A binder for this site on RPABC2, a subunit shared by eukaryotic RNA polymerases I, II and III, has to cover a nonpolar patch while accommodating the charges around it. The surface is mostly helical, with alanine and glycine lying among bulkier leucines, and lysine, arginine and aspartate nearby. Burying nonpolar atoms is generally favorable, but taking water away from a charged group has a cost unless the binder supplies a partner for it.

The target sequence was: MADDDMGDYDDDLDEVEEEEPLEDVDELEPTDEAGNVDILPAQDENLEPAKRITTPYMTKYERARVLGTRALQISMGAPVMVELEGETDPLQIALKELKARKIPIIIRRYLPDGSHEDWGIDELIVTD

The starting binder was a nanobody (VHH): EVQLVESGGGLVQAGGSLRLSCVASGIVDSLDTGAWYRQPPGNERDWVATIIDGITAHADSVKGRFTVSRDNAKNTLYLQMNSLEPEDTATYYCWDLLDDIWGQGTLVTVSS

Here is the predicted structure of the unmutated complex.
């Protein structure tokens, strides 16, 4: 309880849990930083921009964020999308998923004008 | 160019402790997400622990005994190893996700 407060309840229960919406609890902990990209679940369709203007290649920064985010999900028990041959390391599992293009994550790239492009992992060229 | 240098390995008796360090030179953001692996003699490389933007995960075989951590100011990844057992004998490697590079490894030998 915070010491911010407490004594005083306004009964916001333990609130905090819902300050940011949303949604069910499948909200993963995104590690996006203020940069120009966000990592999103792939439950939604990823489409909006009729025409994309950014590179079709996954940048090394995006690769690191996708792999880190996915490895965190896997370490917390998320279902793995590839067949494992003994791997137990969440980062190596995420890497195997990336090479198979089966990571269920969308990259949102923010453009200077405030709009964004959403890219599924299967739409990006991964050069590794 | 980014290079990773591990240090801190050596010979230690069972029950002892060691702290391994992995220093990344070059890019400031290196090792924000990184991991430790180990290769026992004659075996394949095994995962030990991972840190992802401050959140850690550890292999079941080392949970409670090993702790991965990072010092942002020194761009350094650490592995604190306590209660060492002879089965922990291995060459320990650090890995940096951003540049996808490995260090040279540091040997840890735990004698009984």
């Amino acid at each position: 309880m915070a010491d911010d407060d407490m004594g005083d309840y306004d009964d916001d229960l333990d609130e905090v849990e819902e300050e940011e919406p949303l949604e069910d609890v499948d909200e993963l902990e995104p590690t996006d930083e203020a940069g120009n990209v966000d990592i999103l679940p792939a439950q939604d369709e990823n489409l909006e921009p009729a025409k994309r203007i950014t590179t079709p290649y996954m940048t090394k920064y995006e690769r690191a964020r996708v792999l880190g985010t996915r490895a965190l999900q896997i370490s917390m028990g998320a279902p793995v999308m590839v067949e494992l041959e003994g791997e137990t390391d969440p980062l190596q599992i995420a890497l195997k998923e990336l090479k198979a293009r089966k990571i269920p994550i969308i990259i949102r790239r923010y453009l200077p004008d405030g709009s964004h492009e959403d890219w599924g992992i299967d739409e990006l060229i991964v050069t590794d | 160019e980014v290079q990773l240098v591990e240090s801190g390995g050596g010979l230690v008796q069972a029950g002892g402790s060691l702290r391994l360090s992995c220093v990344a030179s070059g890019i400031v953001d290196s090792l924000d997400t990184g991991a430790w692996y180990r290769q026992p003699p004659g075996n394949e490389r095994d995962w030990v622990a991972t840190i992802i933007d401050g959140i850690t995960a550890h292999a079941d075989s080392v949970k409670g005994r090993f702790t991965v951590s990072r010092d942002n100011a020194k761009n350094t990844l650490y592995l604190q190893m306590n209660s060492l057992e002879p089965e922990d004998t291995a060459t320990y490697y650090c890995w940096d996700l951003l540049d996808d590079i490995w260090g040279q490894g540091t040997l840890v030998t735990v004698s009984s």

Residues are numbered sequentially along each chain, without an antibody numbering scheme. All structures and binding effects described here were computed, and none was measured.

In the starting model, the binder's framework residue Y37 hydrogen-bonded to target D89, while W47 lay against target D89 and P90. From CDR2, T50 met target L91, I52 covered G68 and L72, and I55 also rested on L72. From CDR3, W95 contacted target L91, L97 met A64 and L67, L98 lay across K60, Y61 and A64, and D99 formed a salt bridge with K60. Each step made replacements in the incumbent, the best design up to that point, and was judged against it.

Step 1, T33Y+A35N+D100S, was predicted to impair binding severely. In CDR1, T33 had only grazed target G68 and A35 had grazed target L91, while D100 in CDR3 had no lasting partner. The variant could not be placed reliably on the target. Larger side chains at 33 and 35 may have crowded the interface, but the effects of the three replacements could not be separated. The starting design remained the incumbent.

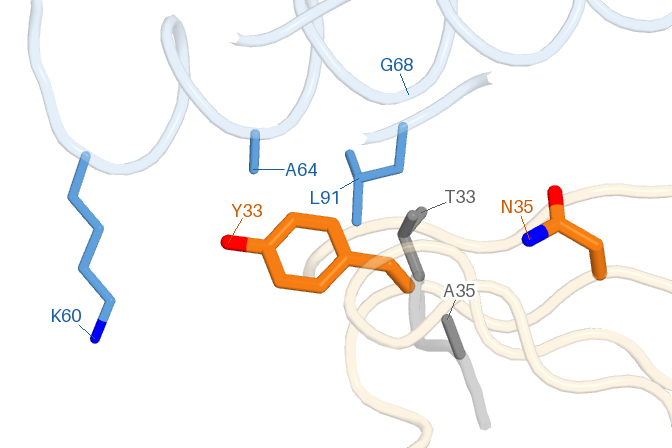
Binder replacements T33Y and A35N, with old side chains in gray, new ones in orange, and target K60, A64, G68 and L91 in blue. In every panel, a dashed line is a polar contact in that particular model; only those that persist from model to model count as bonds in the text.

Step 2 made I52V in CDR2, and computed binding went up. Valine kept isoleucine's contacts with target G68 and L72. Elsewhere, binder Y37 gained packing against target L91, and binder L97 left target L67. Glycine has no side chain, so a residue facing G68 approaches the helix backbone directly. Valine, one carbon smaller than isoleucine, plausibly let the loop settle there more comfortably. I52V was carried forward.

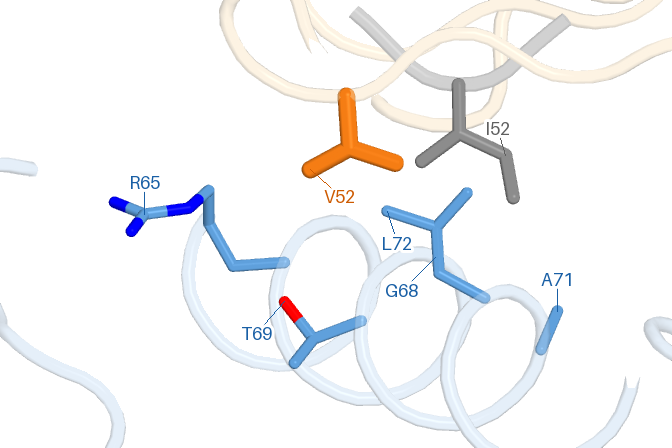
Binder I52V with target R65, G68, T69, A71 and L72.

With L97Y in CDR3, step 3 sent computed binding sharply down. The incumbent's leucine lay against target L91, whereas tyrosine reached A64 and L67 as well. These contacts do not explain the loss. A rigid ring with a polar hydroxyl may suit this aliphatic patch poorly, even when it touches more of it. Leucine stayed.

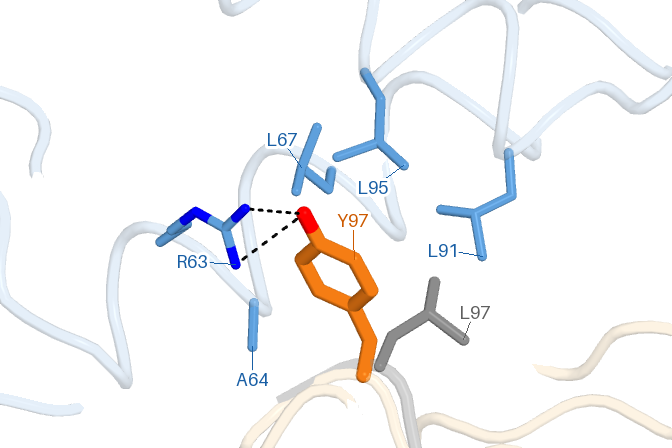
Binder L97Y among target R63, A64, L67, L91 and L95.

Step 4, V52T, left computed binding about the same. Threonine has nearly the shape of valine, with a hydroxyl in place of one methyl. It stayed against target G68 and hydrogen-bonded to its backbone, but gave up the packing on L72. The new bond may simply have offset the lost nonpolar contact, and the incumbent kept valine.

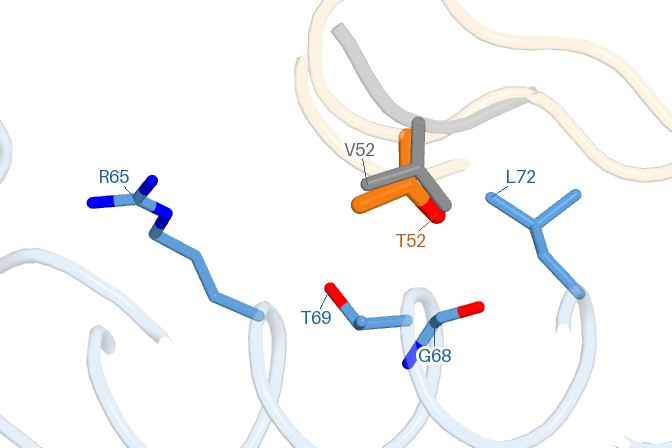
Binder V52T beside target R65, G68, T69 and L72.

In step 5, T33S in CDR1 was predicted to impair binding. Threonine rested on target A64 in the incumbent, and serine, which lacks its methyl group, held no consistent contact. The binder shifted, bringing its L97 onto target L67 and its D100 into a salt bridge with target R63. Those gains did not compensate, suggesting that the methyl helped seat the loop. T33 was retained.

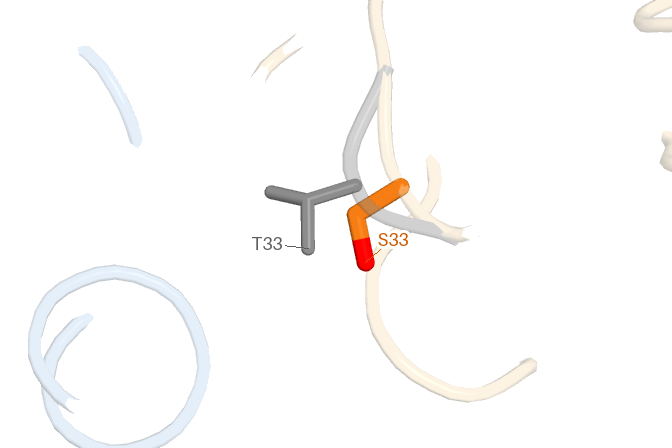
Close-up of the binder replacement T33S.

Step 6 introduced T50Q in CDR2, and computed binding fell steeply. Threonine had been in only marginal contact with target L72 and L91, and the glutamine variant yielded no dependable bound arrangement. A longer, polar side chain probably had neither room nor a partner beside those leucines. The replacement was discarded.

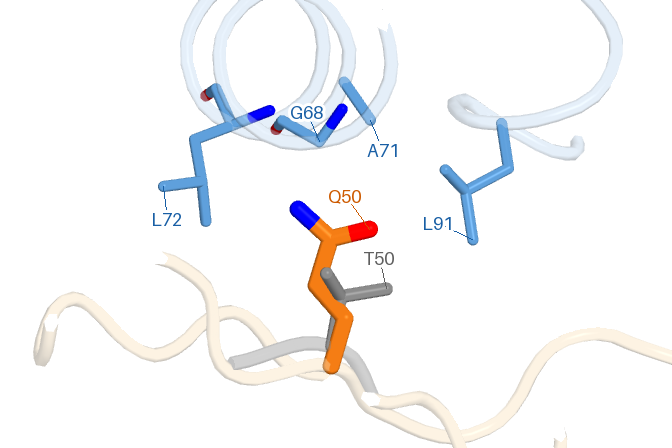
Binder T50Q with target G68, A71, L72 and L91.

D53W, the CDR2 replacement of step 7, was predicted to impair binding greatly. Aspartate had formed a salt bridge with target R65. Tryptophan lay against that arginine but could not balance its charge, and the binder moved, its Y37 losing target L91 as its L97 gained L67. Lost charge pairing and the bulk of the indole could both have contributed. Aspartate stayed.

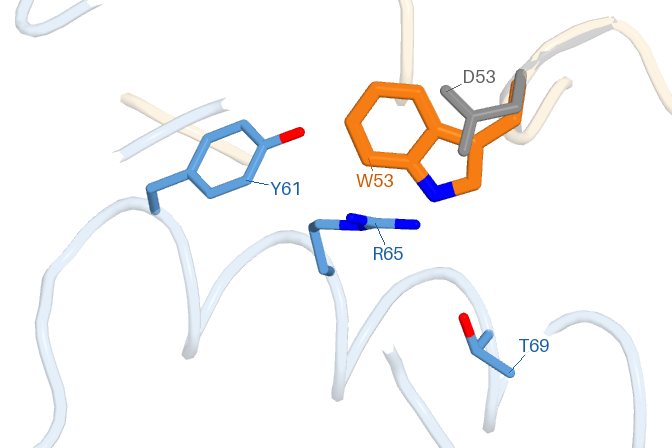
Binder D53W near target Y61, R65 and T69.

Step 8 combined T33F+V52Q+D100Q, and computed binding went down. Phenylalanine lost threonine's contact with target A64. Binder Q52 still covered target G68 and L72 and added a hydrogen bond to T69, while position 100, previously unengaged, hydrogen-bonded to target R63. Binder L97 picked up target L67, but the salt bridge from binder D53 to target R65 disappeared. New hydrogen bonds often gain little because they replace bonds to water, and here the losses may have outweighed them. The set was dropped.

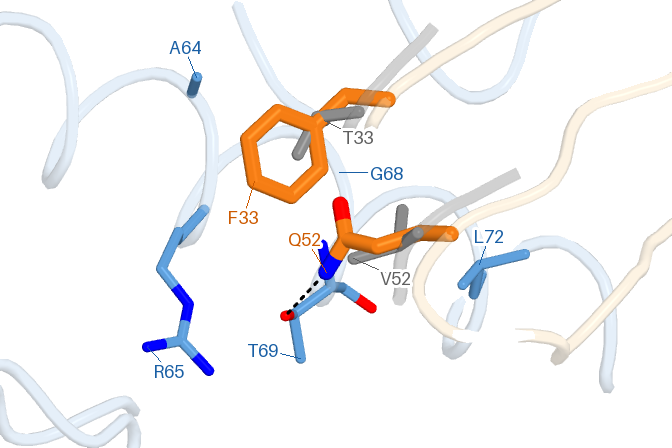
Binder V52Q and T33F with target A64, R65, G68, T69 and L72.

Step 9, I55R in CDR2, was predicted to improve binding greatly. Isoleucine had rested on target L72, and arginine preserved that contact while reaching T69 with a hydrogen bond. Arginine can suit such a boundary because its hydrocarbon stem lies along a nonpolar neighbor while its charged tip finds a polar one. The new incumbent carried I52V+I55R.

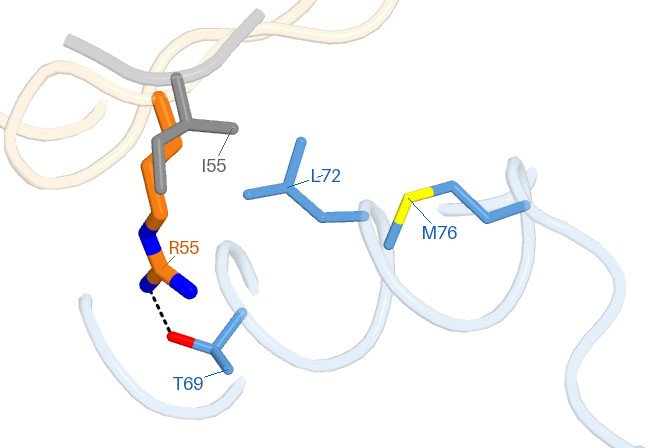
Binder I55R alongside target T69, L72 and M76.

Step 10 changed the adjacent residue with T56V, and computed binding held steady. Threonine had just brushed target L72, and valine made no persistent contact. The hydrogen bond from binder R55 to target T69 also vanished without evident cost, so that bond alone is unlikely to explain the gain in step 9. T56V was not adopted.

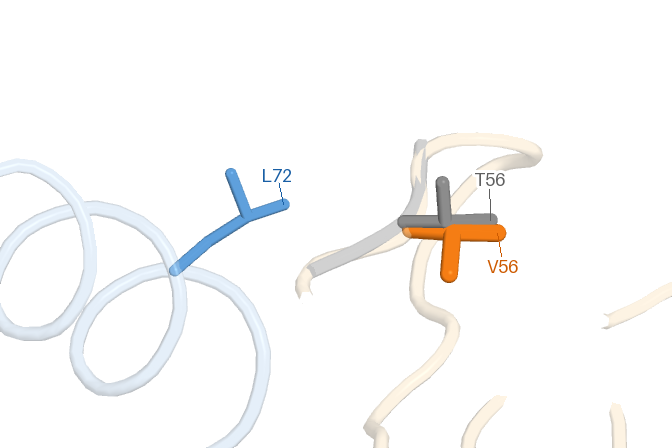
Binder T56V and target L72.

For step 11, T33Y+W95E+L98Q, the prediction was a large drop in binding. Binder T33 had contacted target A64, W95 had covered L91, and L98 had spanned K60, Y61 and A64. No trustworthy complex emerged for the variant. Putting a carboxylate and an amide where CDR3 had supplied nonpolar surface was a likely liability, although tyrosine at 33 could also have contributed. The incumbent stood.

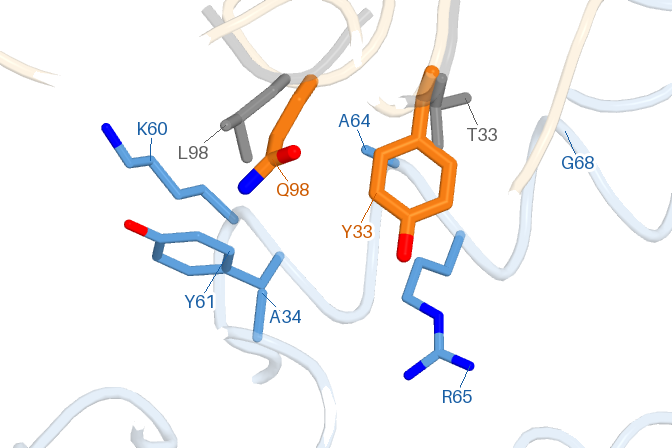
Binder L98Q and T33Y with target K60, Y61, A64, R65 and G68.

Step 12 brought T56Y+L97H+L98V, and computed binding went far down. Beforehand, binder T56 had skimmed target L72, L97 had met A64 and L91, and L98 had met K60, Y61 and A64. Afterward the binder's placement was too uncertain for contacts to be read. Polar histidine on a nonpolar patch, or added bulk at 56, might have been responsible, but no single replacement could be blamed. The combination was set aside.

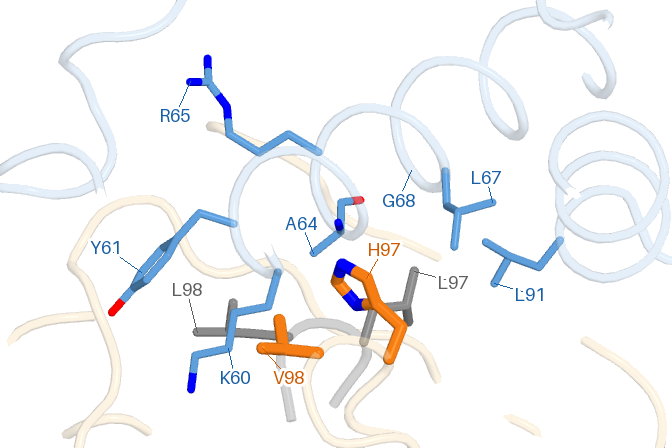
Binder L97H and L98V with target K60, Y61, A64, L67 and L91.

In step 13, G34A+A57G+L98V was predicted to improve binding. Position 34 in CDR1 had no stable target contact before or after. In CDR2, A57 had lightly touched target L72 and S75, and glycine grazed only L72. Valine at 98 kept leucine's partners, target K60, Y61 and A64. Around them, binder T50 gained packing on target L72 and binder V52 on target R65, while binder W47 lost target D89 and binder R55 lost target L72.

The pattern suggests a small readjustment across the interface, with no way to credit one replacement. L98V had also been part of step 12, which shows why a group's result cannot be assigned to each member. All three replacements entered the incumbent.

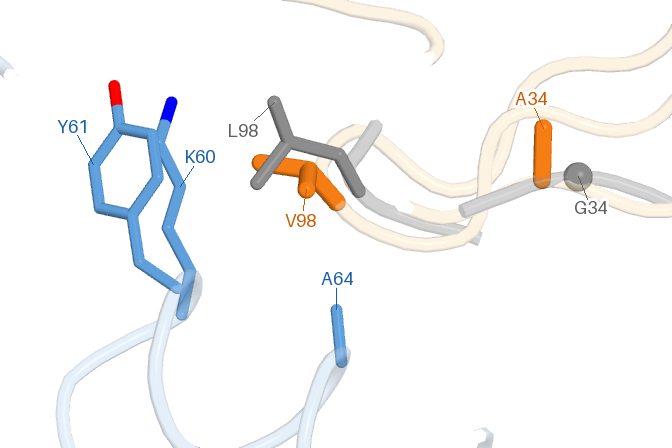
Binder L98V and G34A with target K60, Y61 and A64.

Step 14, G57K, lowered computed binding by a wide margin. Glycine had sat at the edge of contact with target L72, and with lysine the model gave no well-defined complex. Since both alanine and glycine had been accommodated, the position probably lacked room for a long, charged side chain. Glycine was kept.

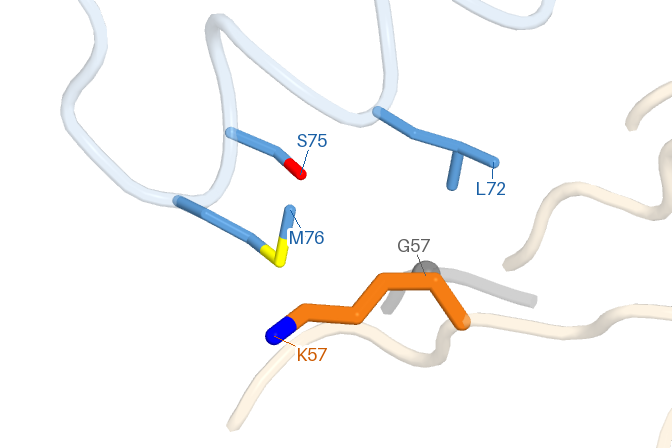
Binder G57K near target L72, S75 and M76.

Step 15 made D29K+D53Y+R55Q, with no appreciable change in computed binding. In CDR1, lysine removed the close approach of like charges between binder D29 and target D32, but only brushed target D26 and E29. Tyrosine at 53 kept packing on target R65 without the salt bridge. Glutamine at 55 lost the hydrogen bond to target T69 and grazed L72, and binder V52 came away from target R65.

Relief of repulsion may have balanced the losses, or D53 and R55 may have mattered less in this setting than earlier steps implied. The incumbent was unchanged.

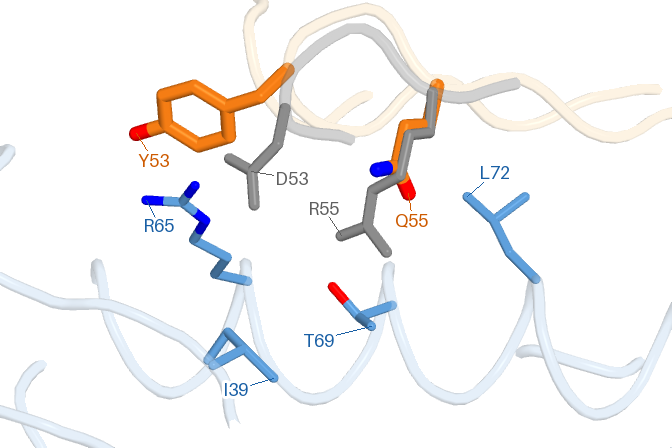
Binder D53Y and R55Q with target I39, R65, T69 and L72.

D99T in CDR3, step 16, was predicted to be roughly neutral for binding. The salt bridge to target K60 disappeared, threonine found no regular partner, and the binder shifted, its V52 losing target R65. Salt bridges exposed to water often contribute little net energy, which may have been true here. D99 remained.

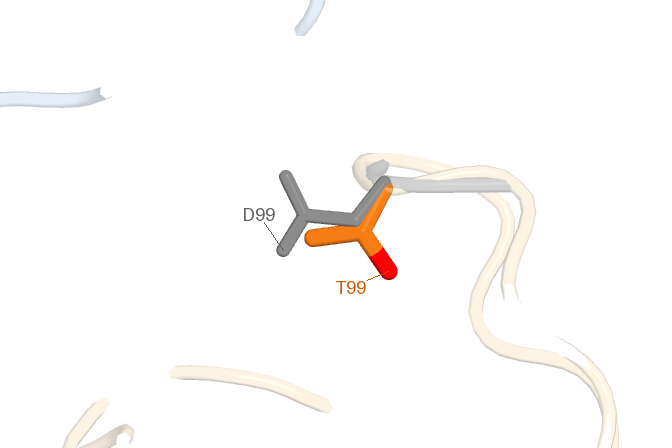
Close-up of the binder replacement D99T.

After V98T in step 17, computed binding was much as before. Threonine maintained this CDR3 position's contacts with target K60 and Y61 but lost A64. Its valine-like shape apparently preserved enough of the fit despite the added hydroxyl. The incumbent kept valine.

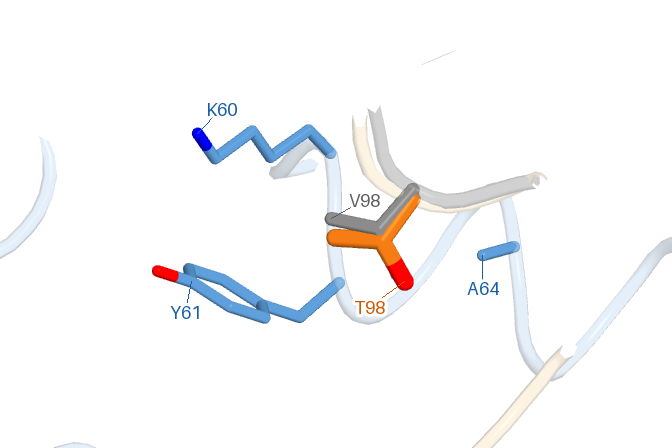
Binder V98T beside target K60, Y61 and A64.

Step 18, D29S in CDR1, neither raised nor lowered computed binding appreciably. Aspartate had lain near the similarly charged target D32, and serine made no sustained contact. The repulsion was therefore probably weak, perhaps screened by water, which also casts doubt on its relief as the explanation for step 15. D29S was not carried forward.

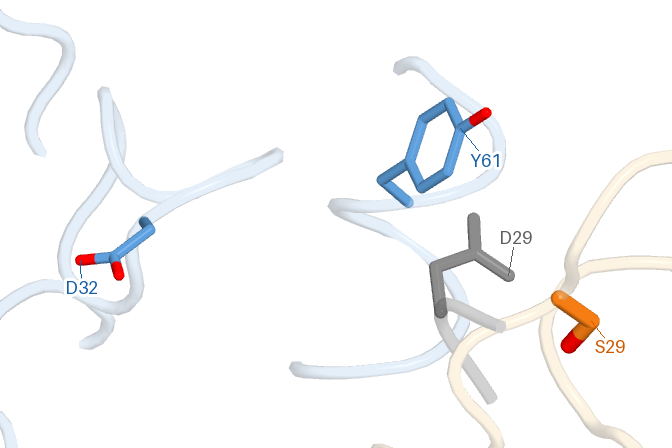
Binder D29S with target D32 and Y61.

The best design overall was the incumbent from step 13, carrying G34A+I52V+I55R+A57G+L98V. It was predicted to bind far better than the starting nanobody, and its interface was modelled with confidence.

Its sequence was: EVQLVESGGGLVQAGGSLRLSCVASGIVDSLDTAAWYRQPPGNERDWVATIVDGRTGHADSVKGRFTVSRDNAKNTLYLQMNSLEPEDTATYYCWDLVDDIWGQGTLVTVSS

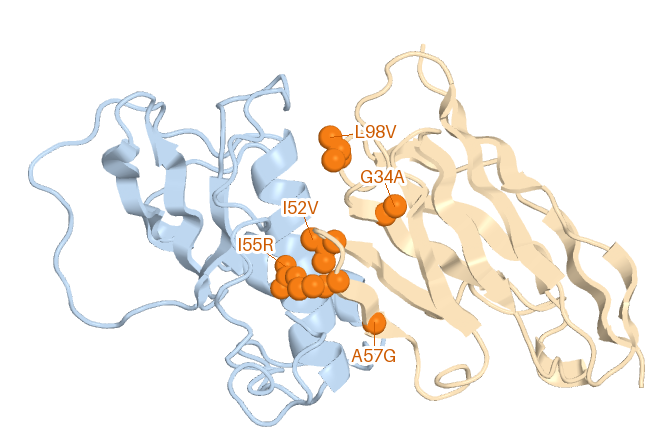
The whole final complex, with the target in pale blue, the binder in pale orange, and side chains that differ from the start as orange spheres.

For this target, the predictions favor compact side chains against the helical face. On the binder, that means threonine at 33 and leucine at 97 against target A64, valine or threonine at 52 over G68, and valine or threonine at 98 against K60 and Y61. Small residues, T50 and G57, suit the approach to target L72. Binder aromatics cover the adjoining surface, with Y37 on target D89 and L91, W47 on S75 and P90, and W95 on L91, although none was varied alone.

Among the polar contacts, the predictions favor arginine at binder position 55, near target T69, and aspartate over tryptophan at 53, opposite target R65, though one combination replaced both without net cost. The charges at binder positions 29 and 99 each appeared dispensable. The replacements to avoid are those that put long or bulky side chains close to the helix, such as glutamine at 50, lysine at 57 and tyrosine at 97, along with trimming threonine 33 to serine.